Nanobody mutations against a bacterial polymerase beta nucleotidyltransferase domain-containing protein

The target was a bacterial polymerase beta nucleotidyltransferase domain-containing protein: MKYPTNITNLKDFLELFFKEKNKKVKIILFGSRARNSNTKHSDIDIAIISKEDISEEIVILKELLENSLLPQKVDIINFSKAPDSLKEEILKEGKVWIDLTK

The starting nanobody, numbered sequentially along its chain, was: DVQLVESGGGLVQAGGSLRLSCAASGFTLGDYWMYWGRQAPGKGREWVSDIIQDLDLTYYASSVKGRFTISRDNAKNTLYLQMNNLKPEDTALYYCVKRSTDSDGRIYLVWGQGTQVTVSS

Computed backbone of the complex, before any changes:
């Protein structure tokens, strides 16, 4: 699987990763990128929502992205395990970026 | 027009139960990320529980987990909150909330008028 180098191919990478794992997920952008207040250098904050246990997939993703040439830091949140305040932030402002539940 | 009408609040003793209803009109409730919020006197609004479309996944604030159950009936276009083992801390105005997206892709929330829940000790 080819490592991502920008946000556009990060999206393609995430779609392929979860499709290959046969996991139905929604991936939500939150933080500055959801508010449209980001710069090109801003972190990429994503939350992943699934009926299935995706804990192992998230560990694998964090390792793969740490080894990538993507210049931005990707913060990956398992929505089901997020603190209440973070769930509320994501609910209020998060944008559905990727939807593999259909 | 989008409308959310909450009902089923009232006065109840601690340990009691209530079921809140939110009748939705002007949209198909099952197509949207819906939630219940609440506002206690002198406090800000807080998220209580949500139900995510397409997955029917439900999430709960830690303070209500195990006691409250969110559900919906798509045939009646109605959202529910079953509240069991109520505590005085649950006293609040409870709101049904629809997560919407404007033409610019921004998230905005549509709130109902609310239904009052008062739990006496």
């Amino acid at each position: 699987m080819k490592y991502p180098t920008n946000i556009t191919n990060l999206k393609d990478f995430l779609e392929l990763f979860f499709k290959e794992k046969n996991k139905k997920v929604k991936i939500i952008l939150f933080g500055s990128r959801a508010r449209n207040s980001n710069t090109k250098h801003s972190d990429i904050d994503i939350a992943i929502i699934s009926k299935e246990d995706i804990s192992e997939e998230i560990v694998i993703l964090k390792e793969l992205l740490e080894n990538s040439l993507l210049p931005q830091k990707v913060d990956i949140i398992n929505f089901s395990k997020a603190p209440d305040s973070l769930k509320e932030e994501i609910l209020k402002e998060g944008k559905v970026w990727i939807d593999l539940t259909k | 027009d989008v409308q959310l009408v909450e009902s089923g609040g009232g006065l109840v003793q601690a340990g009691g139960s209530l079921r809140l209803s939110c009748a939705a009109s002007g949209f198909t409730l099952g197509d949207y990320w819906m939630y219940w919020g609440r506002q206690a006197p002198g406090k800000g609004r807080e998220w209580v529980s949500d139900i995510i479309q397409d997955l029917d996944l439900t999430y709960y604030a830690s303070s209500v987990k195990g006691r409250f159950t969110i559900s919906r009936d798509n045939a009646k276009n109605t959202l529910y909150l079953q509240m069991n083992n109520l505590k005085p801390e649950d006293t609040a105005l409870y709101y049904c909330v629809k997560r919407s997206t404007d033409s610019d892709g921004r998230i905005y929330l549509v709130w109902g008028q609310g239904t009052q829940v008062t739990v006496s000790s």

Structures and outcomes alike were computed rather than measured, with each mutation's effect inferred from the predicted interface.

The first mutant combined Y35R in CDR1 with L109I in CDR3. Y35 had rested against target L91, while L109 had only grazed target K92. By the prediction, the pair appeared to compromise binding. The mutant could not be placed reliably, though a charged arginine plausibly suited the nonpolar L91 less than an aromatic ring did.

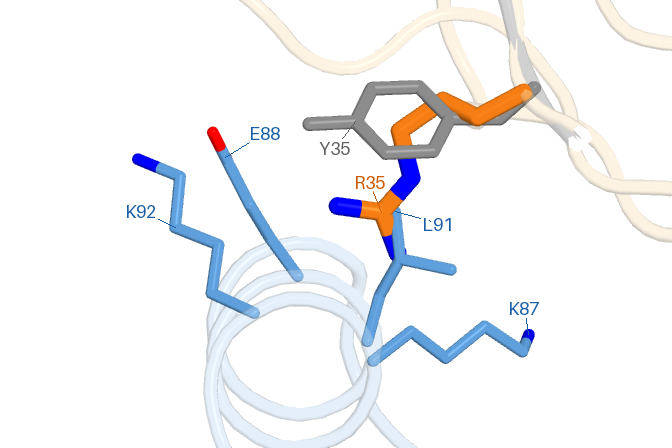
Y35R, laid onto the earlier design's pose near target L91 and K92, with the old side chain gray, the new one orange and target residues blue. Dashes in these pictures mark polar contacts in a single prediction; the description keeps to bonds found in a majority of the models.

L57Y and I107R replaced a CDR2 leucine lying against target S50 and K51 and a CDR3 isoleucine lying against target E93. In this mutant, predicted binding was far weaker than in the incumbent, still the starting design. No dependable complex emerged, so crowding by the larger side chains remained a guess.

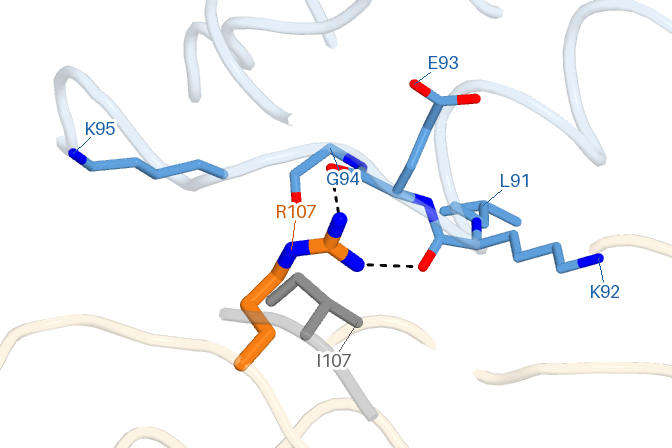
I107R beside target K92, E93 and K95.

Q53N in CDR2 and R106D in CDR3 changed residues that had only brushed target K26 and N36, respectively. Set against the incumbent, the mutant was predicted to bind tighter, and both mutations were kept. N53 stayed marginal, but D106 formed a hydrogen bond with target N36 and a salt bridge with target K95. Replacing a positive charge with a negative one near that lysine was the likeliest benefit, although it was not tested alone.

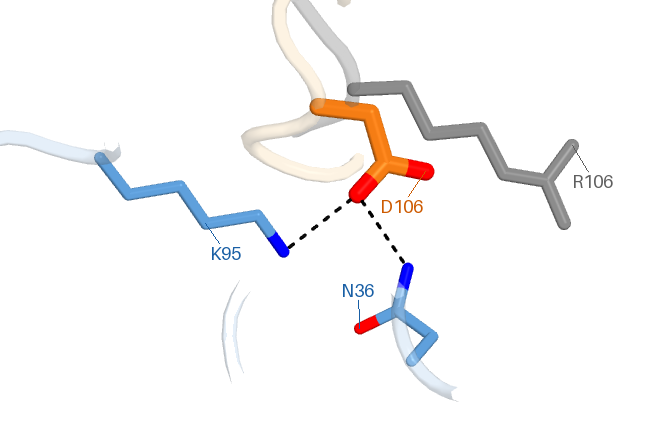
R106D with target N36 and K95.

Next came D50I, at a CDR2 position touching target L91, and Y108F, at a CDR3 position without lasting target contact. In the model, the pair appeared to boost binding, and the mutant became the incumbent. I50 still met L91, F108 stayed uninvolved, and framework W47 traded a hydrogen bond with target E88 for one with the backbone of target D84. A hydrocarbon side chain probably suited L91 better than a carboxylate, which is costly to remove from water.

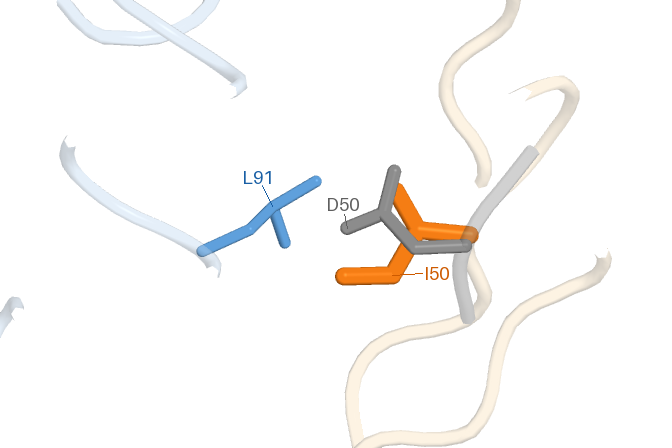
D50I beside target L91.

I50D, N53P, R99K and I107G were made together. I50 had touched target L91, N53 had grazed target K26, and I107 had lain against target K92 and E93. R99, in CDR3, had hydrogen-bonded to the target backbone at I90, L91 and G94. The mutant's modelled hold was far weaker than the incumbent's. D50 still met L91 and P53 leaned on K26, but K99 missed the I90 bond and G107 lost its contacts. The thinner CDR3 interface probably contributed.

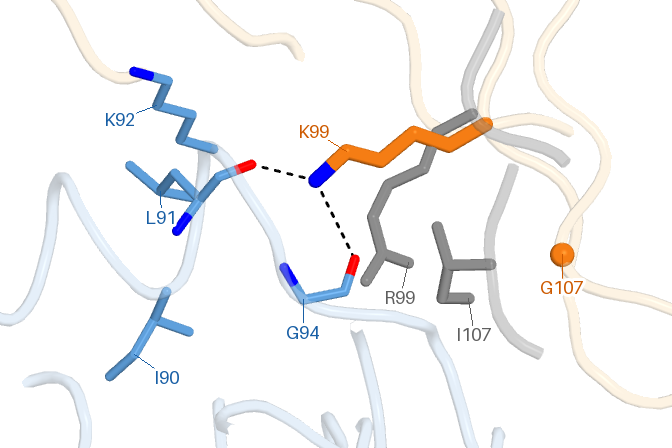
R99K and I107G near target I90, L91, K92 and G94, with the old binder laid onto the new pose.

I50D and N53Q restored two starting residues, where isoleucine had met target L91 and asparagine had skimmed target K26. Compared with the incumbent, this mutant was expected to bind more weakly. Both positions kept their partners, but binder W47 and R99 lost their hydrogen bonds to target D84 and I90, respectively. This again suggested a nonpolar preference at position 50, without excluding a role for 53.

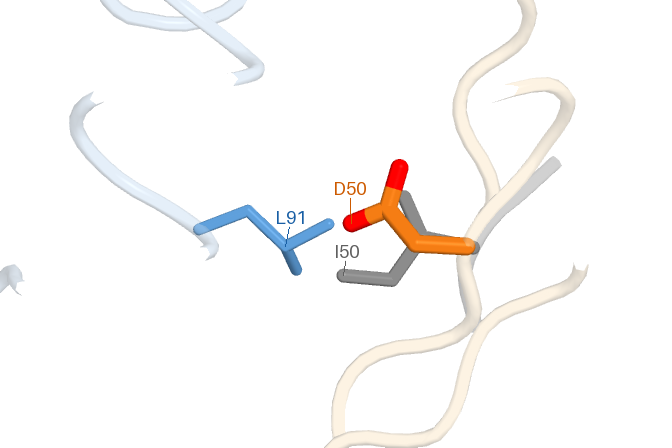
I50D beside target L91.

Y32H altered a CDR1 residue with no stable target contact, while I107V shortened the side chain against target K92 and E93. As computed, the pair appeared to weaken binding. H32 remained uninvolved, V107 shifted to target K95, and binder L55 stopped packing against target K51. The smaller valine may have seated CDR3 less well in this background.

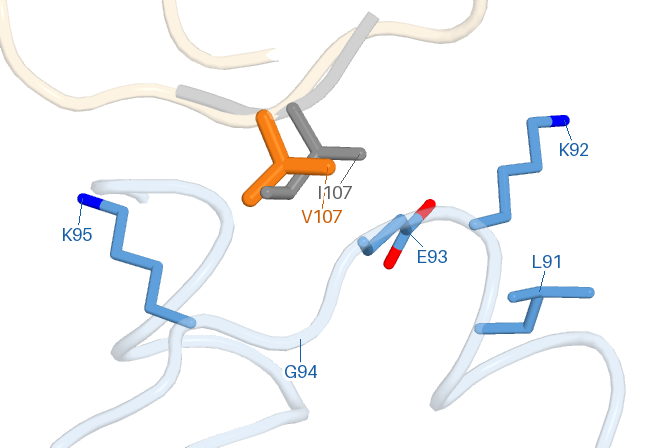
I107V near target K92, E93 and K95.

W33I removed a CDR1 tryptophan spanning target I28, I49 and L91, and L57I reshaped the residue against target S50 and K51. Here the predicted association was far weaker than the incumbent's. I57 retained both partners, whereas I33 scarcely reached L91, and binder L55 let go of K51. Isoleucine probably could not cover the hydrophobic patch as the broad indole ring had.

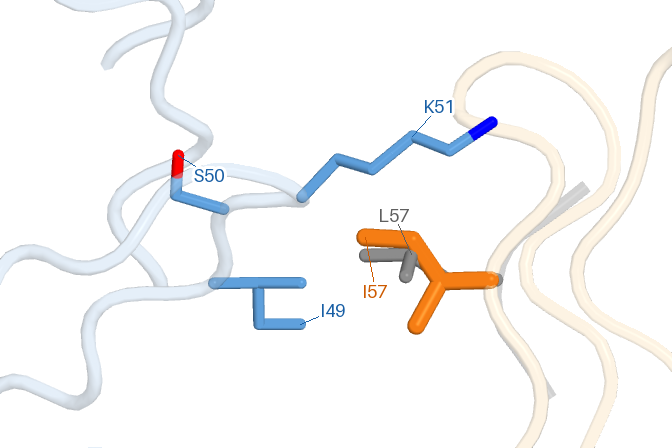
L57I with target I49, S50 and K51.

Another mutant carried W33Y, L55D, R99T and D106E. W33 had covered that patch, and L55 in CDR2 had touched target K26, K51 and T101. R99 had held the target backbone, and D106 had engaged target N36 and K95. Relative to the incumbent, it was predicted to bind far more weakly. No trustworthy pose was available to apportion the loss among these interface positions.

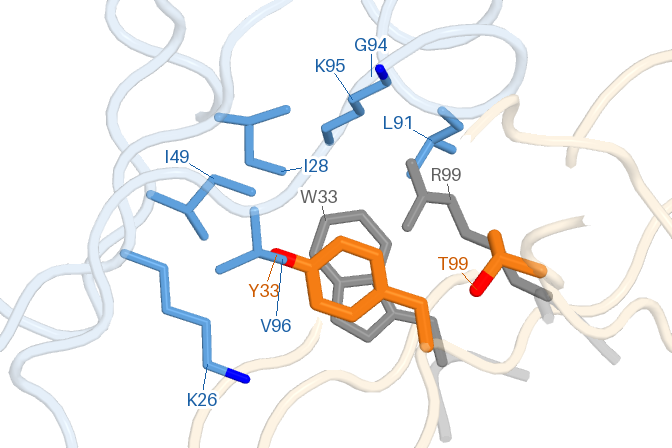
W33Y and R99T near target I28, I49, L91 and G94.

R99Y and D106A replaced the arginine bonded to target I90, L91 and G94 and the aspartate paired with target N36 and K95. By the calculation, they appeared to compromise binding severely. Y99 lay against L91 without those hydrogen bonds, and A106 made only glancing contact. A new backbone bond between binder G105 and target V96 apparently could not make up for the lost polar interactions.

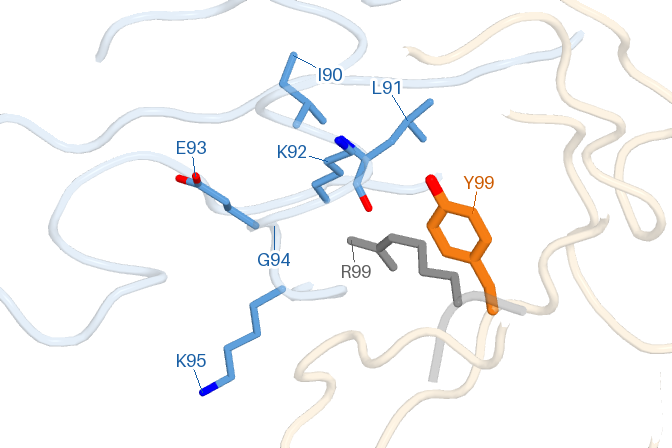
R99Y beside target I90, L91 and G94.

Y32H and I107V returned alongside L55M and L109P. Y32 had lacked a regular partner, I107 had touched target K92 and E93, L55 had met target K26, K51 and T101, and L109 had grazed target L91 and K92. In this mutant, predicted binding was stronger than in the incumbent, and all four mutations were carried forward. M55 stretched across target K26, I49, S50 and T101, V107 held K92 and E93, and H32 and P109 made no lasting contact. Since Y32H and I107V had lost as a pair, the rescue lay with L55M, L109P or both. Flexible methionine may have fitted the surface better, or proline may have steadied CDR3.

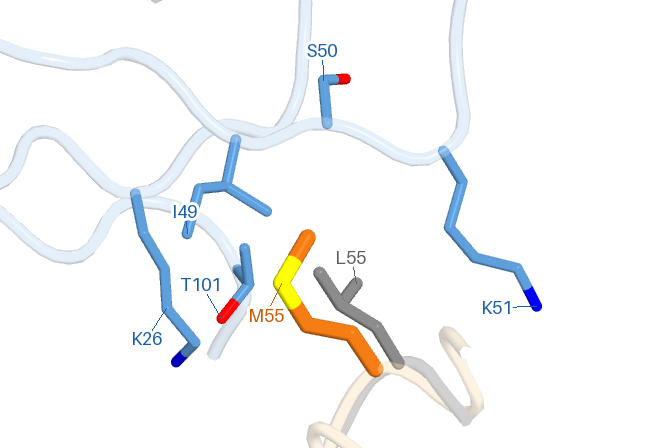
L55M among target K26, I49, S50, K51 and T101.

D54K reversed a CDR2 charge that had formed a salt bridge with target K26 while sitting near target D99, and L57I changed a residue against target K51. Against the new incumbent, the mutant was computed to bind less tightly. I57 touched target S50 and K51, but K54 found no stable partner. The salt bridge had probably been worth more than any relief from repulsion by D99.

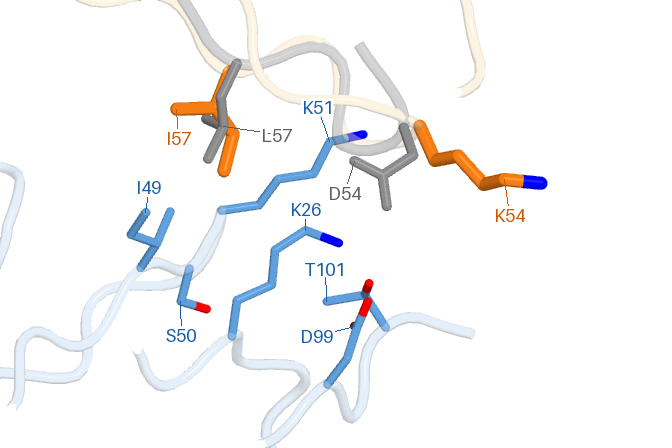
L57I and D54K near target K26, S50, K51 and D99.

L57D put an acid where leucine had met target K51, and D106E lengthened the acid engaging target N36 and K95. In the prediction, the pair appeared to reduce binding. Both positions kept those contacts, but binder M55 came away from target K26, I49 and S50. Disturbed CDR2 packing therefore seemed a likelier cause than the longer acid.

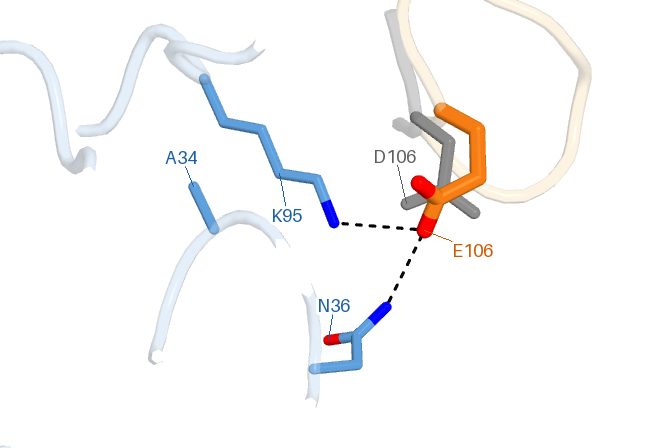
D106E with target A34, N36 and K95.

Y35G and L57N replaced side chains resting on target L91 and K51, respectively. The mutant's modelled grip was far weaker than the incumbent's. G35 lost contact, N57 only skimmed the target, and binder W47 lost its contacts with target D84, K87 and E88. Removing the tyrosine ring may have left that framework tryptophan unsupported, although the polar residue at 57 could also have mattered.

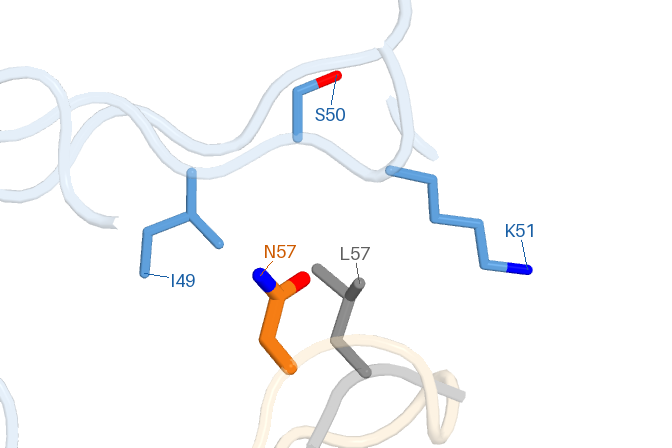
L57N near target I49, S50 and K51.

I50D and R99Q changed two residues touching target L91, the arginine also bonding to the backbone there. Next to the incumbent, this mutant was expected to bind far more weakly. It yielded no reliable pose, but the result fitted the earlier losses involving either position.

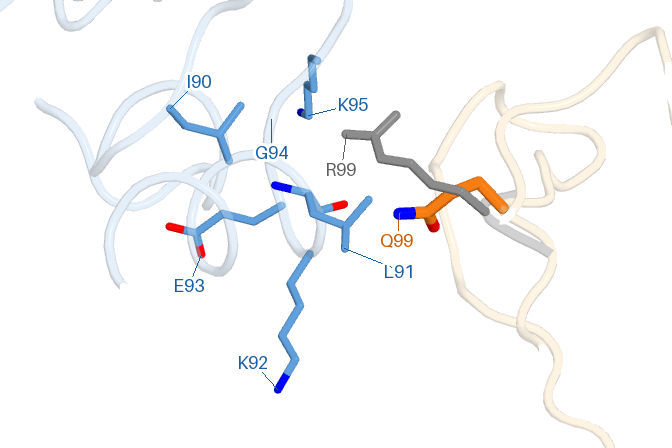
R99Q, laid onto the earlier design's pose, near target I90, L91 and G94.

R99Q was then paired with Y35L. Both original residues had leaned on target L91, and R99 had bonded to the backbone of target I90, L91 and G94. As modelled, the pair appeared to impair binding greatly. L35 hardly reached L91, Q99 kept only the L91 hydrogen bond, and binder D106 lost its bond to target N36. A shorter, neutral amide probably could not match arginine's reach and spread of hydrogen-bond donors.

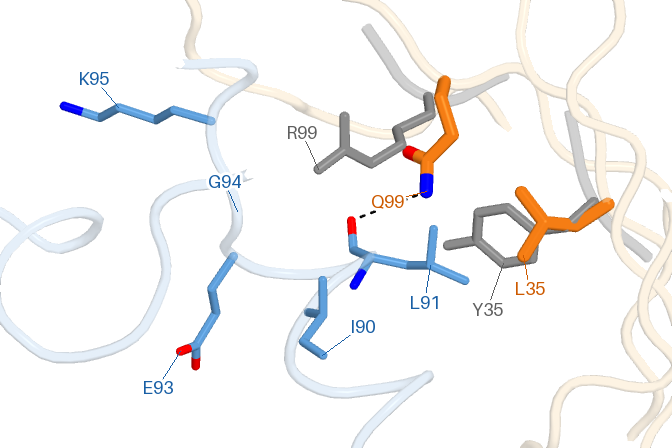
R99Q and Y35L near target I90, L91 and G94.

G105Y and D106W put aromatic rings in CDR3, where glycine had brushed target K95 and aspartate had bonded to target N36 and K95. In this mutant, predicted affinity was far lower than in the incumbent. Y105 had no regular partner, and W106 lay against target A34 with neither polar bond. Added bulk seemed a poor substitute for charge pairing.

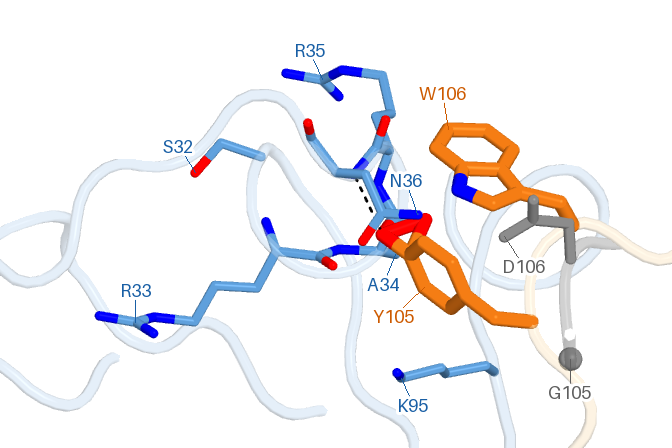
D106W and G105Y near target A34, N36 and K95.

R99K and D106N were conservative changes to the residues holding the target backbone around L91 and target N36 and K95. Versus the incumbent, the mutant was predicted to bind far more weakly. K99 bonded to target L91 and G94 but not I90, while N106 merely grazed N36 and made no salt bridge. Arginine's geometry, aspartate's charge or both appeared to matter.

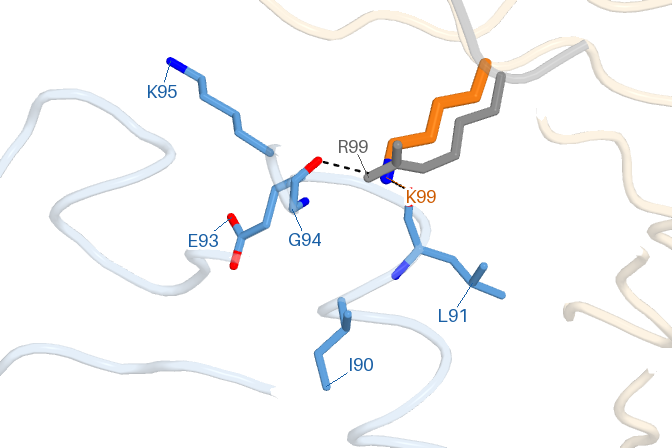
R99K beside target I90, L91 and G94.

The best design carried Y32H, D50I, Q53N, L55M, R106D, I107V, Y108F and L109P. Its interface was modelled confidently, and it was predicted to bind far better than the start: DVQLVESGGGLVQAGGSLRLSCAASGFTLGDHWMYWGRQAPGKGREWVSIIINDMDLTYYASSVKGRFTISRDNAKNTLYLQMNNLKPEDTALYYCVKRSTDSDGDVFPVWGQGTQVTVSS

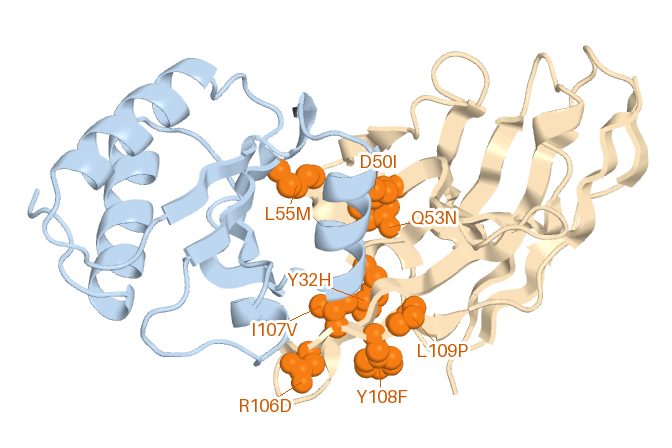
The whole final complex, with the target pale blue, the binder pale orange and side chains that differ from the start as orange spheres.

The predictions favored a binder with polar anchors around a hydrophobic center. The anchors were arginine at 99 for the backbone of target I90, L91 and G94, aspartate at 106 for target N36 and K95, and aspartate at 54 for target K26. In the center, they favored the aromatic W33 and Y35 and the nonpolar I50 over target I28, I49 and L91. Methionine at 55 and leucine at 57 suited the target stretch from I49 to K51, and a branched nonpolar residue at 107 suited target K92 and E93, with valine succeeding only alongside L55M and L109P. Binder W47, I52, Y59 and S62 also contacted the target but were never varied.

The predictions disfavored every mutant that replaced binder R99, removed the acid at 54 or 106, shrank the rings at 33 or 35, replaced L57 or returned aspartate to 50. Because mutations always came in groups, each of these preferences remained an inference about its position.